# Lecture notes: an antibody Fv against a Delftia regulator

The target is an XRE family transcriptional regulator from Delftia; the sequence shown may be one domain of it.

Target sequence: MNPFKLFFCELDRRGRAEFAERCGTTPGLLSKLVYGGGKVELGLADVMVALGGGRFSLDALPLTERARFQNEARSIGHGRCA

Starting antibody, heavy chain then light chain, each numbered sequentially from its first residue: VH: EVKLEESGGGLVQPGGSMKLSCATSGFTFSDYYMDWVRQSPEKGLEWVAEILKKSDGYATYYAESVKGRFTISRDDSKRRVYLQMNTLRAEDTGIYYCTGEDDKHGAPVYWGQGTLVTVSA VL: DVVMTQTPLSLPVSLGNQASISCRSSQSLLRSNGNTYLHWYLQKPGQSPKLLIYKVSNLFSGVPDRFSGSGSGTDFTLKISRVEAEDLGVYFCSQDSHGSPTFGSGTKLEIK

Here is the predicted structure of the unmutated complex.
Amino acid sequence: MNPFKLFFCELDRRGRAEFAERCGTTPGLLSKLVYGGGKVELGLADVMVALGGGRFSLDALPLTERARFQNEARSIGHGRCA
Amino acid sequence: EVKLEESGGGLVQPGGSMKLSCATSGFTFSDYYMDWVRQSPEKGLEWVAEILKKSDGYATYYAESVKGRFTISRDDSKRRVYLQMNTLRAEDTGIYYCTGEDDKHGAPVYWGQGTLVTVSA
Amino acid sequence: DVVMTQTPLSLPVSLGNQASISCRSSQSLLRSNGNTYLHWYLQKPGQSPKLLIYKVSNLFSGVPDRFSGSGSGTDFTLKISRVEAEDLGVYFCSQDSHGSPTFGSGTKLEIK
Repeated sequence: MNPFKLFFCELDRRGRAEFAERCGTTPGLLSKLVYGGGKVELGLADVMVALGGGRFSLDALPLTERARFQNEARSIGHGRCA
Repeated sequence: EVKLEESGGGLVQPGGSMKLSCATSGFTFSDYYMDWVRQSPEKGLEWVAEILKKSDGYATYYAESVKGRFTISRDDSKRRVYLQMNTLRAEDTGIYYCTGEDDKHGAPVYWGQGTLVTVSA
Repeated sequence: DVVMTQTPLSLPVSLGNQASISCRSSQSLLRSNGNTYLHWYLQKPGQSPKLLIYKVSNLFSGVPDRFSGSGSGTDFTLKISRVEAEDLGVYFCSQDSHGSPTFGSGTKLEIK
């Protein structure tokens, strides 16, 4: 089971709304990330992981292509020449 | 003037189906969460279902007693909300209210007059 | 589900006197964000419920200021400082702090 999906499914309606508010997003967007074709940019993904209390990591989230590329770039250092 | 008007109620046999409709006007429909709440002498007021607004992906929630049997939907262009009720049981009998909730209050601020659903052999 | 218990079930009162209605929940209604989603409604004969007070103590628009709400955690009170004939009906508390919203059984306010 995807850890983010597990975390989301354990929240009730108010809990989902509160988590979304703390992250600066909406419950509908979170639902799309869990059940569908929603993708998330790196900034929001980082906030979600930080506020998730260790229940899931970045690799559990459906990153946009740009977010995936940015995450890979920061993981190998920024000393490379373009 | 805000108006919520339910329709589609009536008499139905156990195991039957029925679709309720709620026509709304006088408020910005797309900003509201829409719910169905029912009332019976035996159980009083019971929340049935909710559909969130467009910005929240129209997410839906159901009371455990109706999960798998009832489906809430909305059509923002027509300012209507619907409740499809399948596999009806006697305990589903009651007056069904359509309600609207906004973020400010966190509570249903608008209630229709209700439509009666009677499930009887 | 959260059980909402109202007392009394029937409250006879003389016009002009104070009325007080209690609502108790089977678990705390306080959310981690500080909100308590405890609401009060009035249903007059032949009508649908109407919101009076939202989130414990906030008076809904158009509701007379003789109505007030208080409480925290599991214990809540609705007060009417001077009852008028238009206040007659059944009062319900409700909670929306936990997944499935639930309602109290009602308190019928009637004139002595």

Nothing here is measured: the structures are computed, and each effect on binding is a computational call based on how a structure prediction model judged the interface.

## 1. Light chain Gly99Asp

Light Gly99, in CDR-L3, makes a backbone hydrogen bond to the target's Asp12. Is Gly99Asp predicted to be good or bad for binding?

Prediction: neither good nor bad. The parent, here the starting design, stays. The new acid sits near the target's Asp12, a pairing of like charges. Elsewhere, heavy Leu52 now packs against the target's Arg13, and heavy Ser55 replaces heavy Asp56 in a backbone hydrogen bond with Gly28. Perhaps these shifts offset the repulsion.

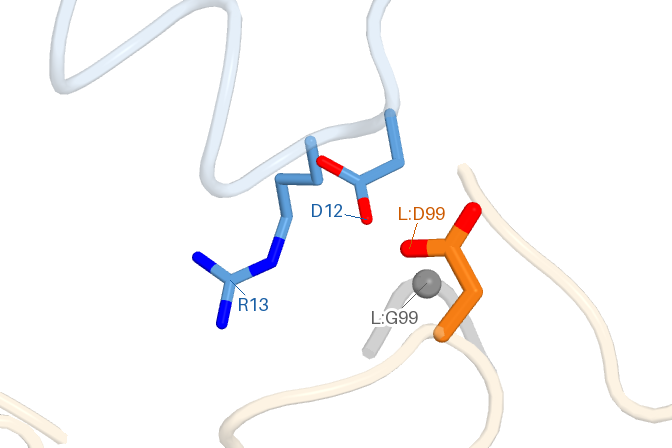
Light Gly99Asp, with the old side chain in gray, the new one in orange and the target's Asp12 and Arg13 in blue. Here and below, any dashes link polar atoms that lie close in one sampled model; the text counts only contacts that most of the models share.

## 2. Light chain Gly99Asn

The same glycine now receives a neutral, polar side chain. Is this mutant predicted to be a worse binder than the parent?

Prediction: no, it binds about the same, and the parent stays. Asn99 has only slight contact with the target's Asp12, and the whole pose shifts. Heavy Tyr33 and Leu52 now pack on Arg13, and heavy Glu101 forms a salt bridge with it, while heavy Asp56 loses its backbone bond with Gly28. The glycine's hydrogen bond is probably replaceable.

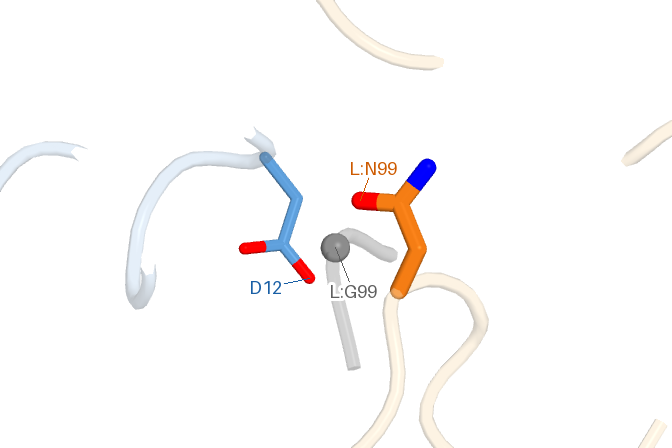
Light Gly99Asn beside the target's Asp12.

## 3. Light chain Asp96Glu

Light Asp96, in CDR-L3, forms salt bridges with the target's Arg13 and Arg14, packs on Arg14 and gives it a backbone hydrogen bond. How is the Asp96Glu mutant predicted to bind, compared with the parent?

Prediction: just as the parent does, so the parent stays. Glu96 keeps both salt bridges and the backbone bond, though not the packing. Around it, heavy Tyr33 and Leu52 pack on Arg13, while heavy Tyr61 trades its packing there for a hydrogen bond to Arg16. Heavy Asp56 loses its bond with Gly28. The likely reason for the tie is that the negative charge is preserved.

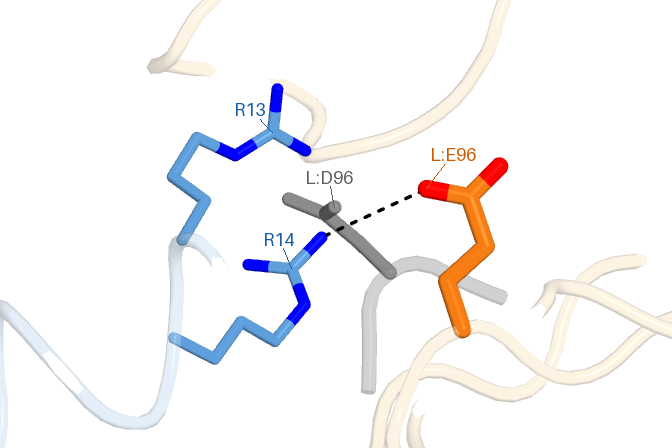
Light Asp96Glu with the target's Arg13 and Arg14.

## 4. Light chain Arg31Tyr

Light Arg31, in CDR-L1, forms salt bridges with the target's Asp12 and Glu18 and packs on Arg14. Which way is affinity predicted to move with Arg31Tyr?

Prediction: downward, and the parent stays. The model gives no placement of the mutant reliable enough to read contacts from. A plausible reason is that tyrosine, though large, lacks the positive charge that answers the two acids.

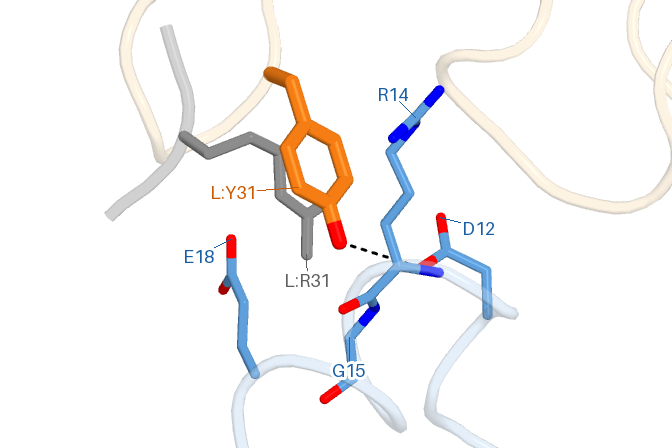
Light Arg31Tyr with the target's Asp12, Arg14, Gly15 and Glu18.

## 5. Light chain Ser32Arg

Next door, light Ser32 only grazes the target's Glu18. Is Ser32Arg predicted to be good or bad for binding?

Prediction: neither good nor bad; the parent stays. The new arginine lies near the target's Arg22, positive beside positive. Any repulsion is presumably weak or offset, but the contacts do not show how.

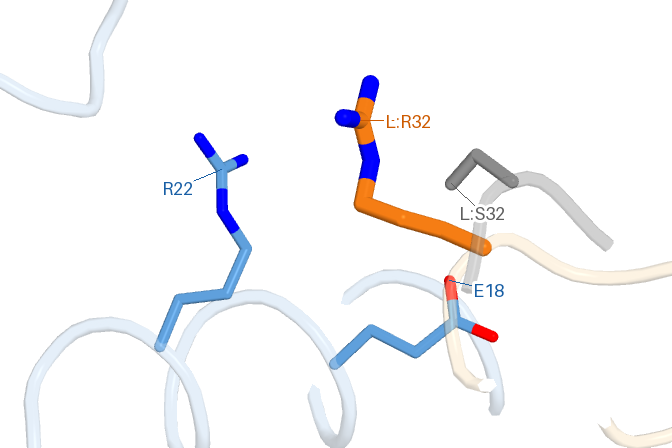
Light Ser32Arg with the target's Glu18 and Arg22.

## 6. Light chain Arg31Lys

Back to light Arg31, which bridges the target's Asp12 and Glu18 and packs on Arg14. This edit keeps the positive charge. Is the mutant predicted to be a worse binder than the parent?

Prediction: yes, it binds worse, and the parent stays. Again the modelled pose is too uncertain to interpret. Charge alone seems not to be enough; arginine's broader, flatter charged group may be part of what this spot uses.

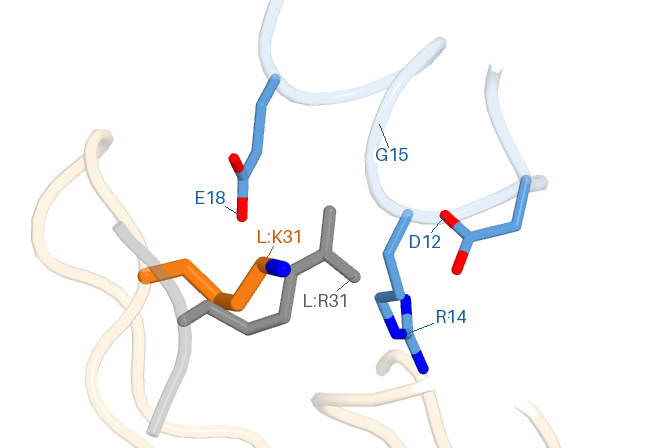
Light Arg31Lys with the target's Asp12, Arg14, Gly15 and Glu18.

## 7. Heavy chain Ser55Thr

Heavy Ser55, in CDR-H2, has only a light touch on the target's Thr26. How is the Ser55Thr mutant predicted to bind, compared with the parent?

Prediction: just as the parent does, so the parent stays. Thr55 lightly touches Thr26 and Gly28. Elsewhere, heavy Leu52 packs on Arg13, heavy Tyr61 hydrogen-bonds to Arg16 and heavy Glu101 gains a salt bridge with Arg13. Why these gains bring no improvement is not clear from the contacts; the edit itself adds only a methyl group.

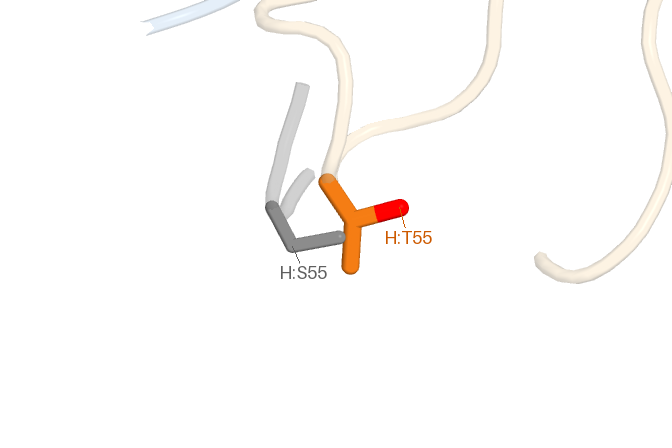
Heavy Ser55Thr, with no target residue close enough to be drawn.

## 8. Heavy chain Gly57Tyr

Heavy Gly57, in CDR-H2, has no side chain and only skims the target's Gly28. Which way is affinity predicted to move with Gly57Tyr?

Prediction: upward. This mutant becomes the parent. Tyr57 packs across the target's Ser31, Lys32, Tyr35 and Gly36. Heavy Tyr33 and Leu52 pack on Arg13, and heavy Tyr61 on Asp12. There are losses too: heavy Glu50's packing on Arg13, heavy Asp56's bond with Gly28 and light Arg31's salt bridge with Asp12. The large aromatic surface probably outweighs them.

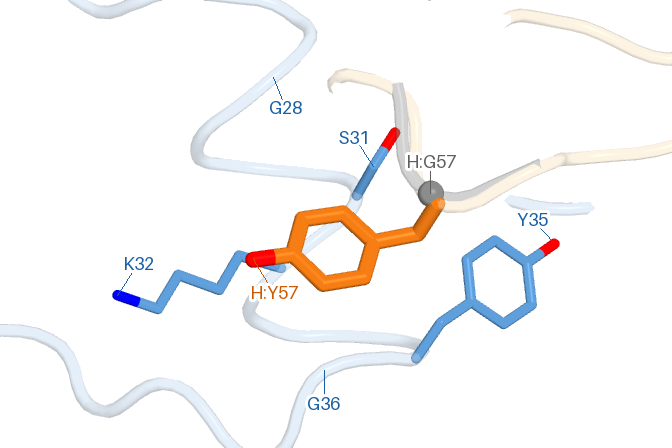
Heavy Gly57Tyr, the old binder laid onto the new pose, with the target's Gly28, Ser31, Lys32, Tyr35 and Gly36.

## 9. Heavy chain Ala59Asp

In the new parent, heavy Ala59, also in CDR-H2, packs on the target's Tyr35. Is Ala59Asp predicted to be good or bad for binding?

Prediction: neither good nor bad; the parent stays. Asp59 forms a salt bridge with the target's Arg16 and a hydrogen bond to Ser31. Heavy Glu50 regains packing on Arg13, but heavy Tyr61 loses its packing on Asp12. The new charge pair suits Arg16, yet its benefit may be cancelled by the lost packing.

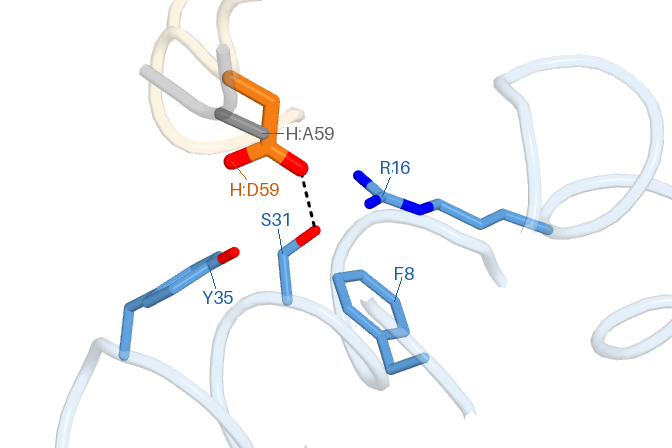
Heavy Ala59Asp with the target's Phe8, Arg16, Ser31 and Tyr35.

## 10. Light chain Tyr37Phe

Light Tyr37, in CDR-L1, packs on the target's Arg14. The edit removes one hydroxyl group. Is the mutant predicted to be a worse binder than the parent?

Prediction: no, it binds better, and it becomes the parent. Phe37 packs on Arg14 just as the tyrosine did, with no other contact change. Perhaps the hydroxyl, which had no recorded partner on the target, was a small burden.

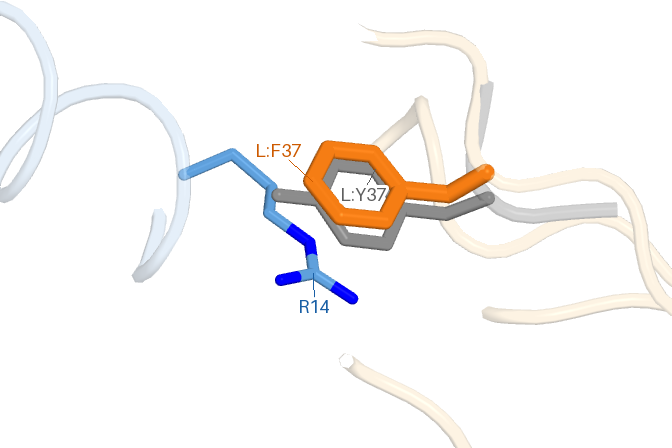
Light Tyr37Phe with the target's Arg14.

## 11. Heavy chain Ala59Asp, on the new parent

The edit from mutant 9 returns, now alongside light Phe37. In this parent, heavy Ala59 makes only marginal contact with the target's Arg16. How is the mutant predicted to bind, compared with the parent?

Prediction: more tightly, and it becomes the parent. Asp59 forms a salt bridge with Arg16, and both packs on and hydrogen-bonds to Tyr35. Opposite charges probably help, but the earlier tie shows that the gain depends on the surroundings.

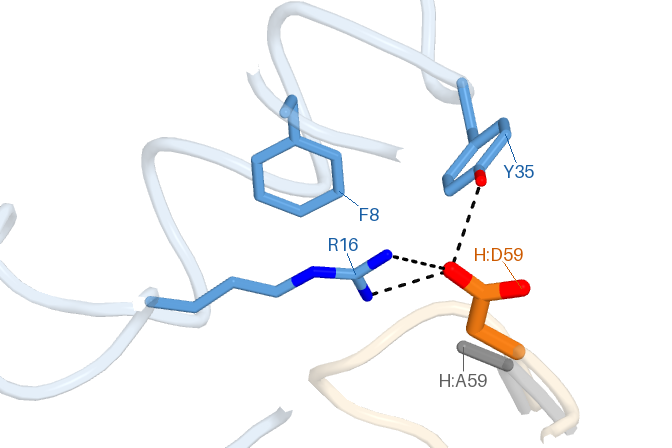
Heavy Ala59Asp, made on the later parent, with the target's Phe8, Arg16 and Tyr35.

## 12. Heavy chain Gly106Asp

Heavy Gly106, in CDR-H3, makes a backbone hydrogen bond to the target's Arg14. Which way is affinity predicted to move with Gly106Asp?

Prediction: downward, by a large step; the parent stays. Asp106 keeps the backbone bond and even adds a salt bridge with Arg14. Heavy Glu50 packs on Arg13, heavy Asp56 bonds to Gly28's backbone and heavy Tyr61 packs on Arg16. But heavy Asp59 loses its bond to Tyr35, and Tyr61 loses its packing on Asp12 and its bond to Arg13's backbone. A side chain where there was none may disturb the fit, though the contacts alone do not explain so large a drop.

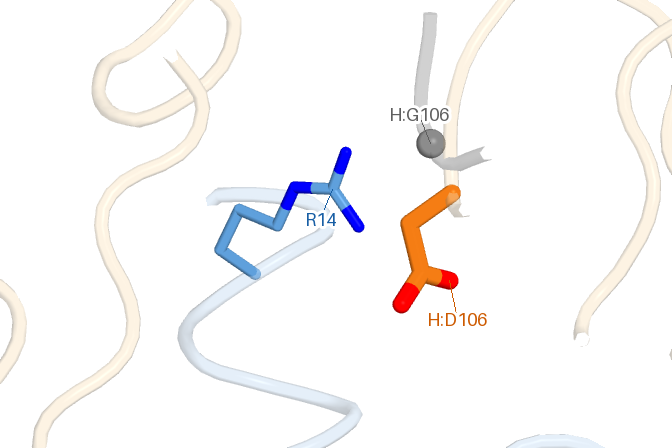
Heavy Gly106Asp with the target's Arg14.

## 13. Light chain Ser32Leu

Light Ser32 still only brushes the target's Glu18. Is Ser32Leu predicted to be good or bad for binding?

Prediction: neither good nor bad; the parent stays. Leu32 gains a hydrogen bond to Glu18, but through its backbone. The greasy side chain itself probably has little to offer an acid.

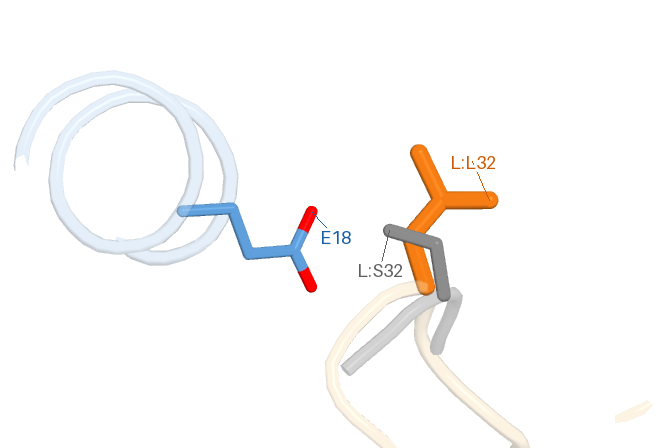
Light Ser32Leu with the target's Glu18.

## 14. Heavy chain Tyr33Phe

Heavy Tyr33, in CDR-H1, packs on the target's Arg13. As at light position 37, the edit removes a hydroxyl. Is the mutant predicted to be a worse binder than the parent?

Prediction: yes, it binds worse, and the parent stays. Phe33 still packs on Arg13. The changes lie elsewhere: heavy Asp59 loses its bond to Tyr35, and heavy Tyr61 swaps its contacts with Asp12 and Arg13's backbone for packing on Arg16. The hydroxyl may help to hold this arrangement, but that is indirect evidence.

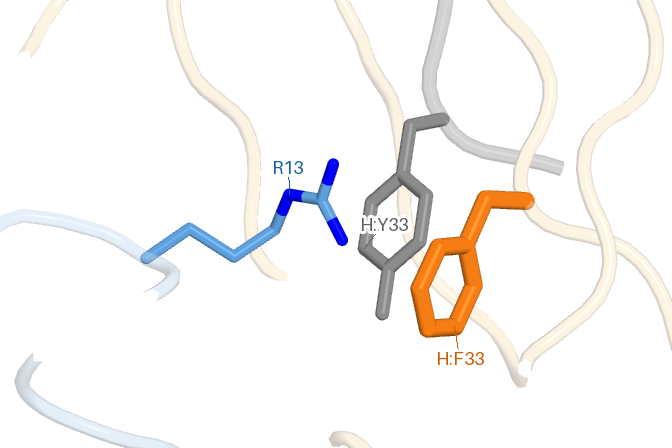
Heavy Tyr33Phe with the target's Arg13.

## 15. Heavy chain Glu101Trp

Heavy Glu101, in CDR-H3, forms salt bridges with the target's Arg13 and Arg14. How is the Glu101Trp mutant predicted to bind, compared with the parent?

Prediction: far more weakly, so the parent stays. Trp101 packs on both arginines, but the salt bridges are gone, as is heavy Tyr61's bond to Arg13's backbone. Aromatic packing probably cannot replace a negative charge between two positive ones.

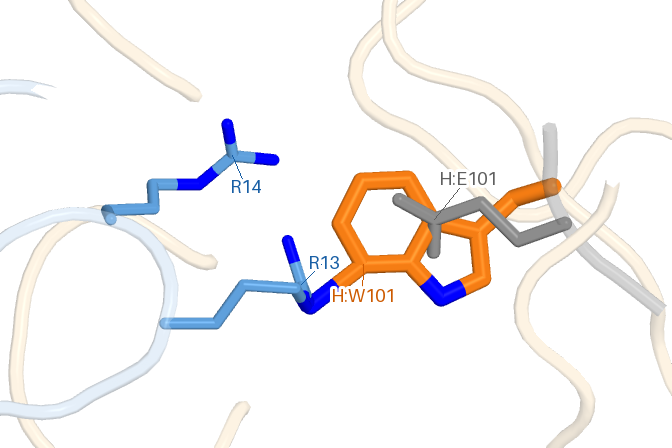
Heavy Glu101Trp with the target's Arg13 and Arg14.

## 16. Light chain Arg31Ala

In the present parent, light Arg31 forms salt bridges with the target's Asp12 and Glu18 and packs on Arg14 and Glu18. Which way is affinity predicted to move with Arg31Ala?

Prediction: sharply downward; the parent stays. Ala31 scarcely reaches Glu18, and light Asn33 loses its packing there as well. The likely reason is simple: both the charge and the bulk are gone.

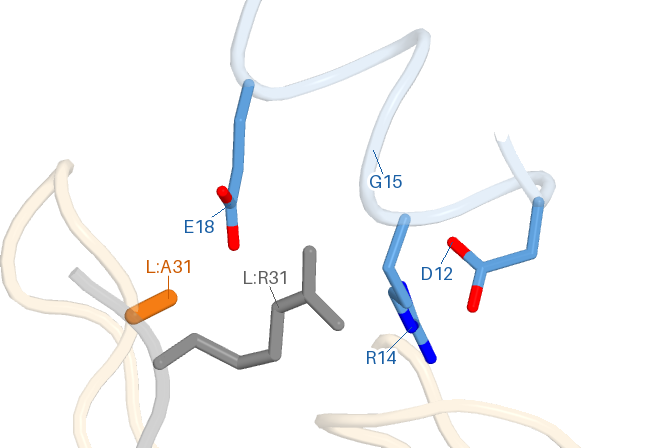
Light Arg31Ala with the target's Asp12, Arg14, Gly15 and Glu18.

## 17. Light chain Phe37His

Light Phe37 packs on the target's Arg14. Histidine is also aromatic, but polar. Is Phe37His predicted to be good or bad for binding?

Prediction: bad, and the parent stays. His37 still packs on Arg14 and adds a hydrogen bond to it. Histidine is more polar and can carry a positive charge, which may suit a neighboring arginine poorly.

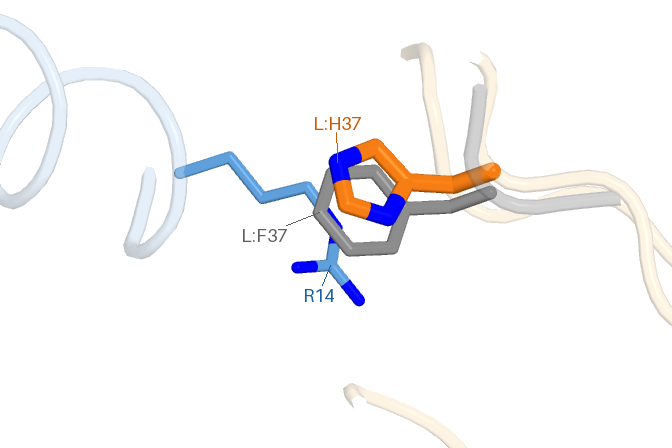
Light Phe37His with the target's Arg14.

## 18. Heavy chain Asp56Glu

Heavy Asp56, in CDR-H2, has only faint contact with the target's Pro27, Gly28, Ser31 and Tyr35. The edit lengthens the side chain and keeps its charge. Is the mutant predicted to be a worse binder than the parent?

Prediction: no, it binds better, and it becomes the parent. Glu56 packs on Pro27. The extra length probably supplies that contact.

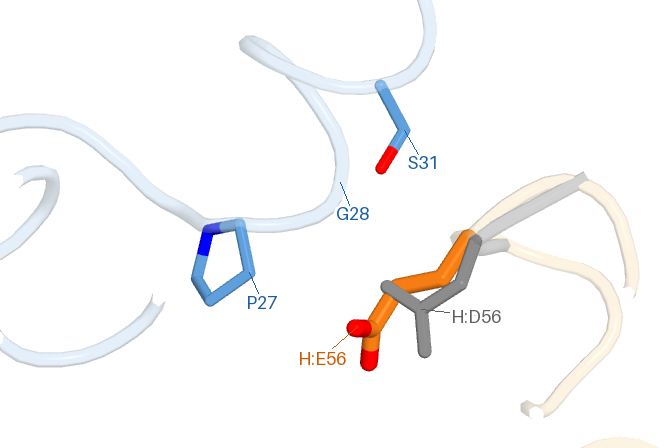
Heavy Asp56Glu with the target's Pro27, Gly28 and Ser31.

## The best design

The overall best is this Asp56Glu mutant, which also carries heavy Gly57Tyr, heavy Ala59Asp and light Tyr37Phe. It is predicted to bind far better than the starting design.

Final sequence: VH: EVKLEESGGGLVQPGGSMKLSCATSGFTFSDYYMDWVRQSPEKGLEWVAEILKKSEYYDTYYAESVKGRFTISRDDSKRRVYLQMNTLRAEDTGIYYCTGEDDKHGAPVYWGQGTLVTVSA VL: DVVMTQTPLSLPVSLGNQASISCRSSQSLLRSNGNTFLHWYLQKPGQSPKLLIYKVSNLFSGVPDRFSGSGSGTDFTLKISRVEAEDLGVYFCSQDSHGSPTFGSGTKLEIK

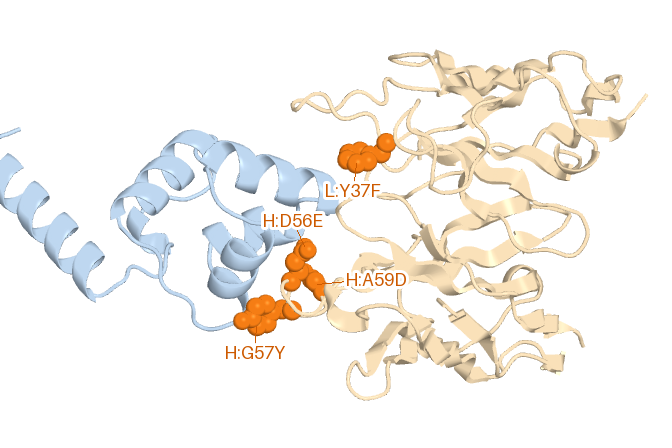
The whole final complex, target pale blue and binder pale orange, with the side chains that differ from the start as orange spheres.

## What this target wants from a binder

The predictions favor acids facing the target's arginines. Heavy Glu101 should stay acidic, since tryptophan fails there by a wide margin. Light position 96 accepts either acid; nothing else was tried. Heavy Asp59 suits Arg16, but its benefit appeared only once light Phe37 was present.

They favor arginine at light position 31, facing Glu18: tyrosine, lysine and alanine are all predicted to be worse.

They favor aromatic side chains in chosen places: tyrosine at heavy 57, across Ser31 to Gly36; phenylalanine at light 37, against Arg14, ahead of tyrosine and histidine; and tyrosine, not phenylalanine, at heavy 33. A hydroxyl must therefore be judged position by position. At heavy 56, glutamate's extra reach toward Pro27 is preferred to aspartate.

Avoid aspartate at heavy Gly106, even though it gains a salt bridge: an added contact does not guarantee a better prediction. Light positions 32 and 99 tolerated every edit tried, as did heavy 55 its single one, so they promise little in either direction.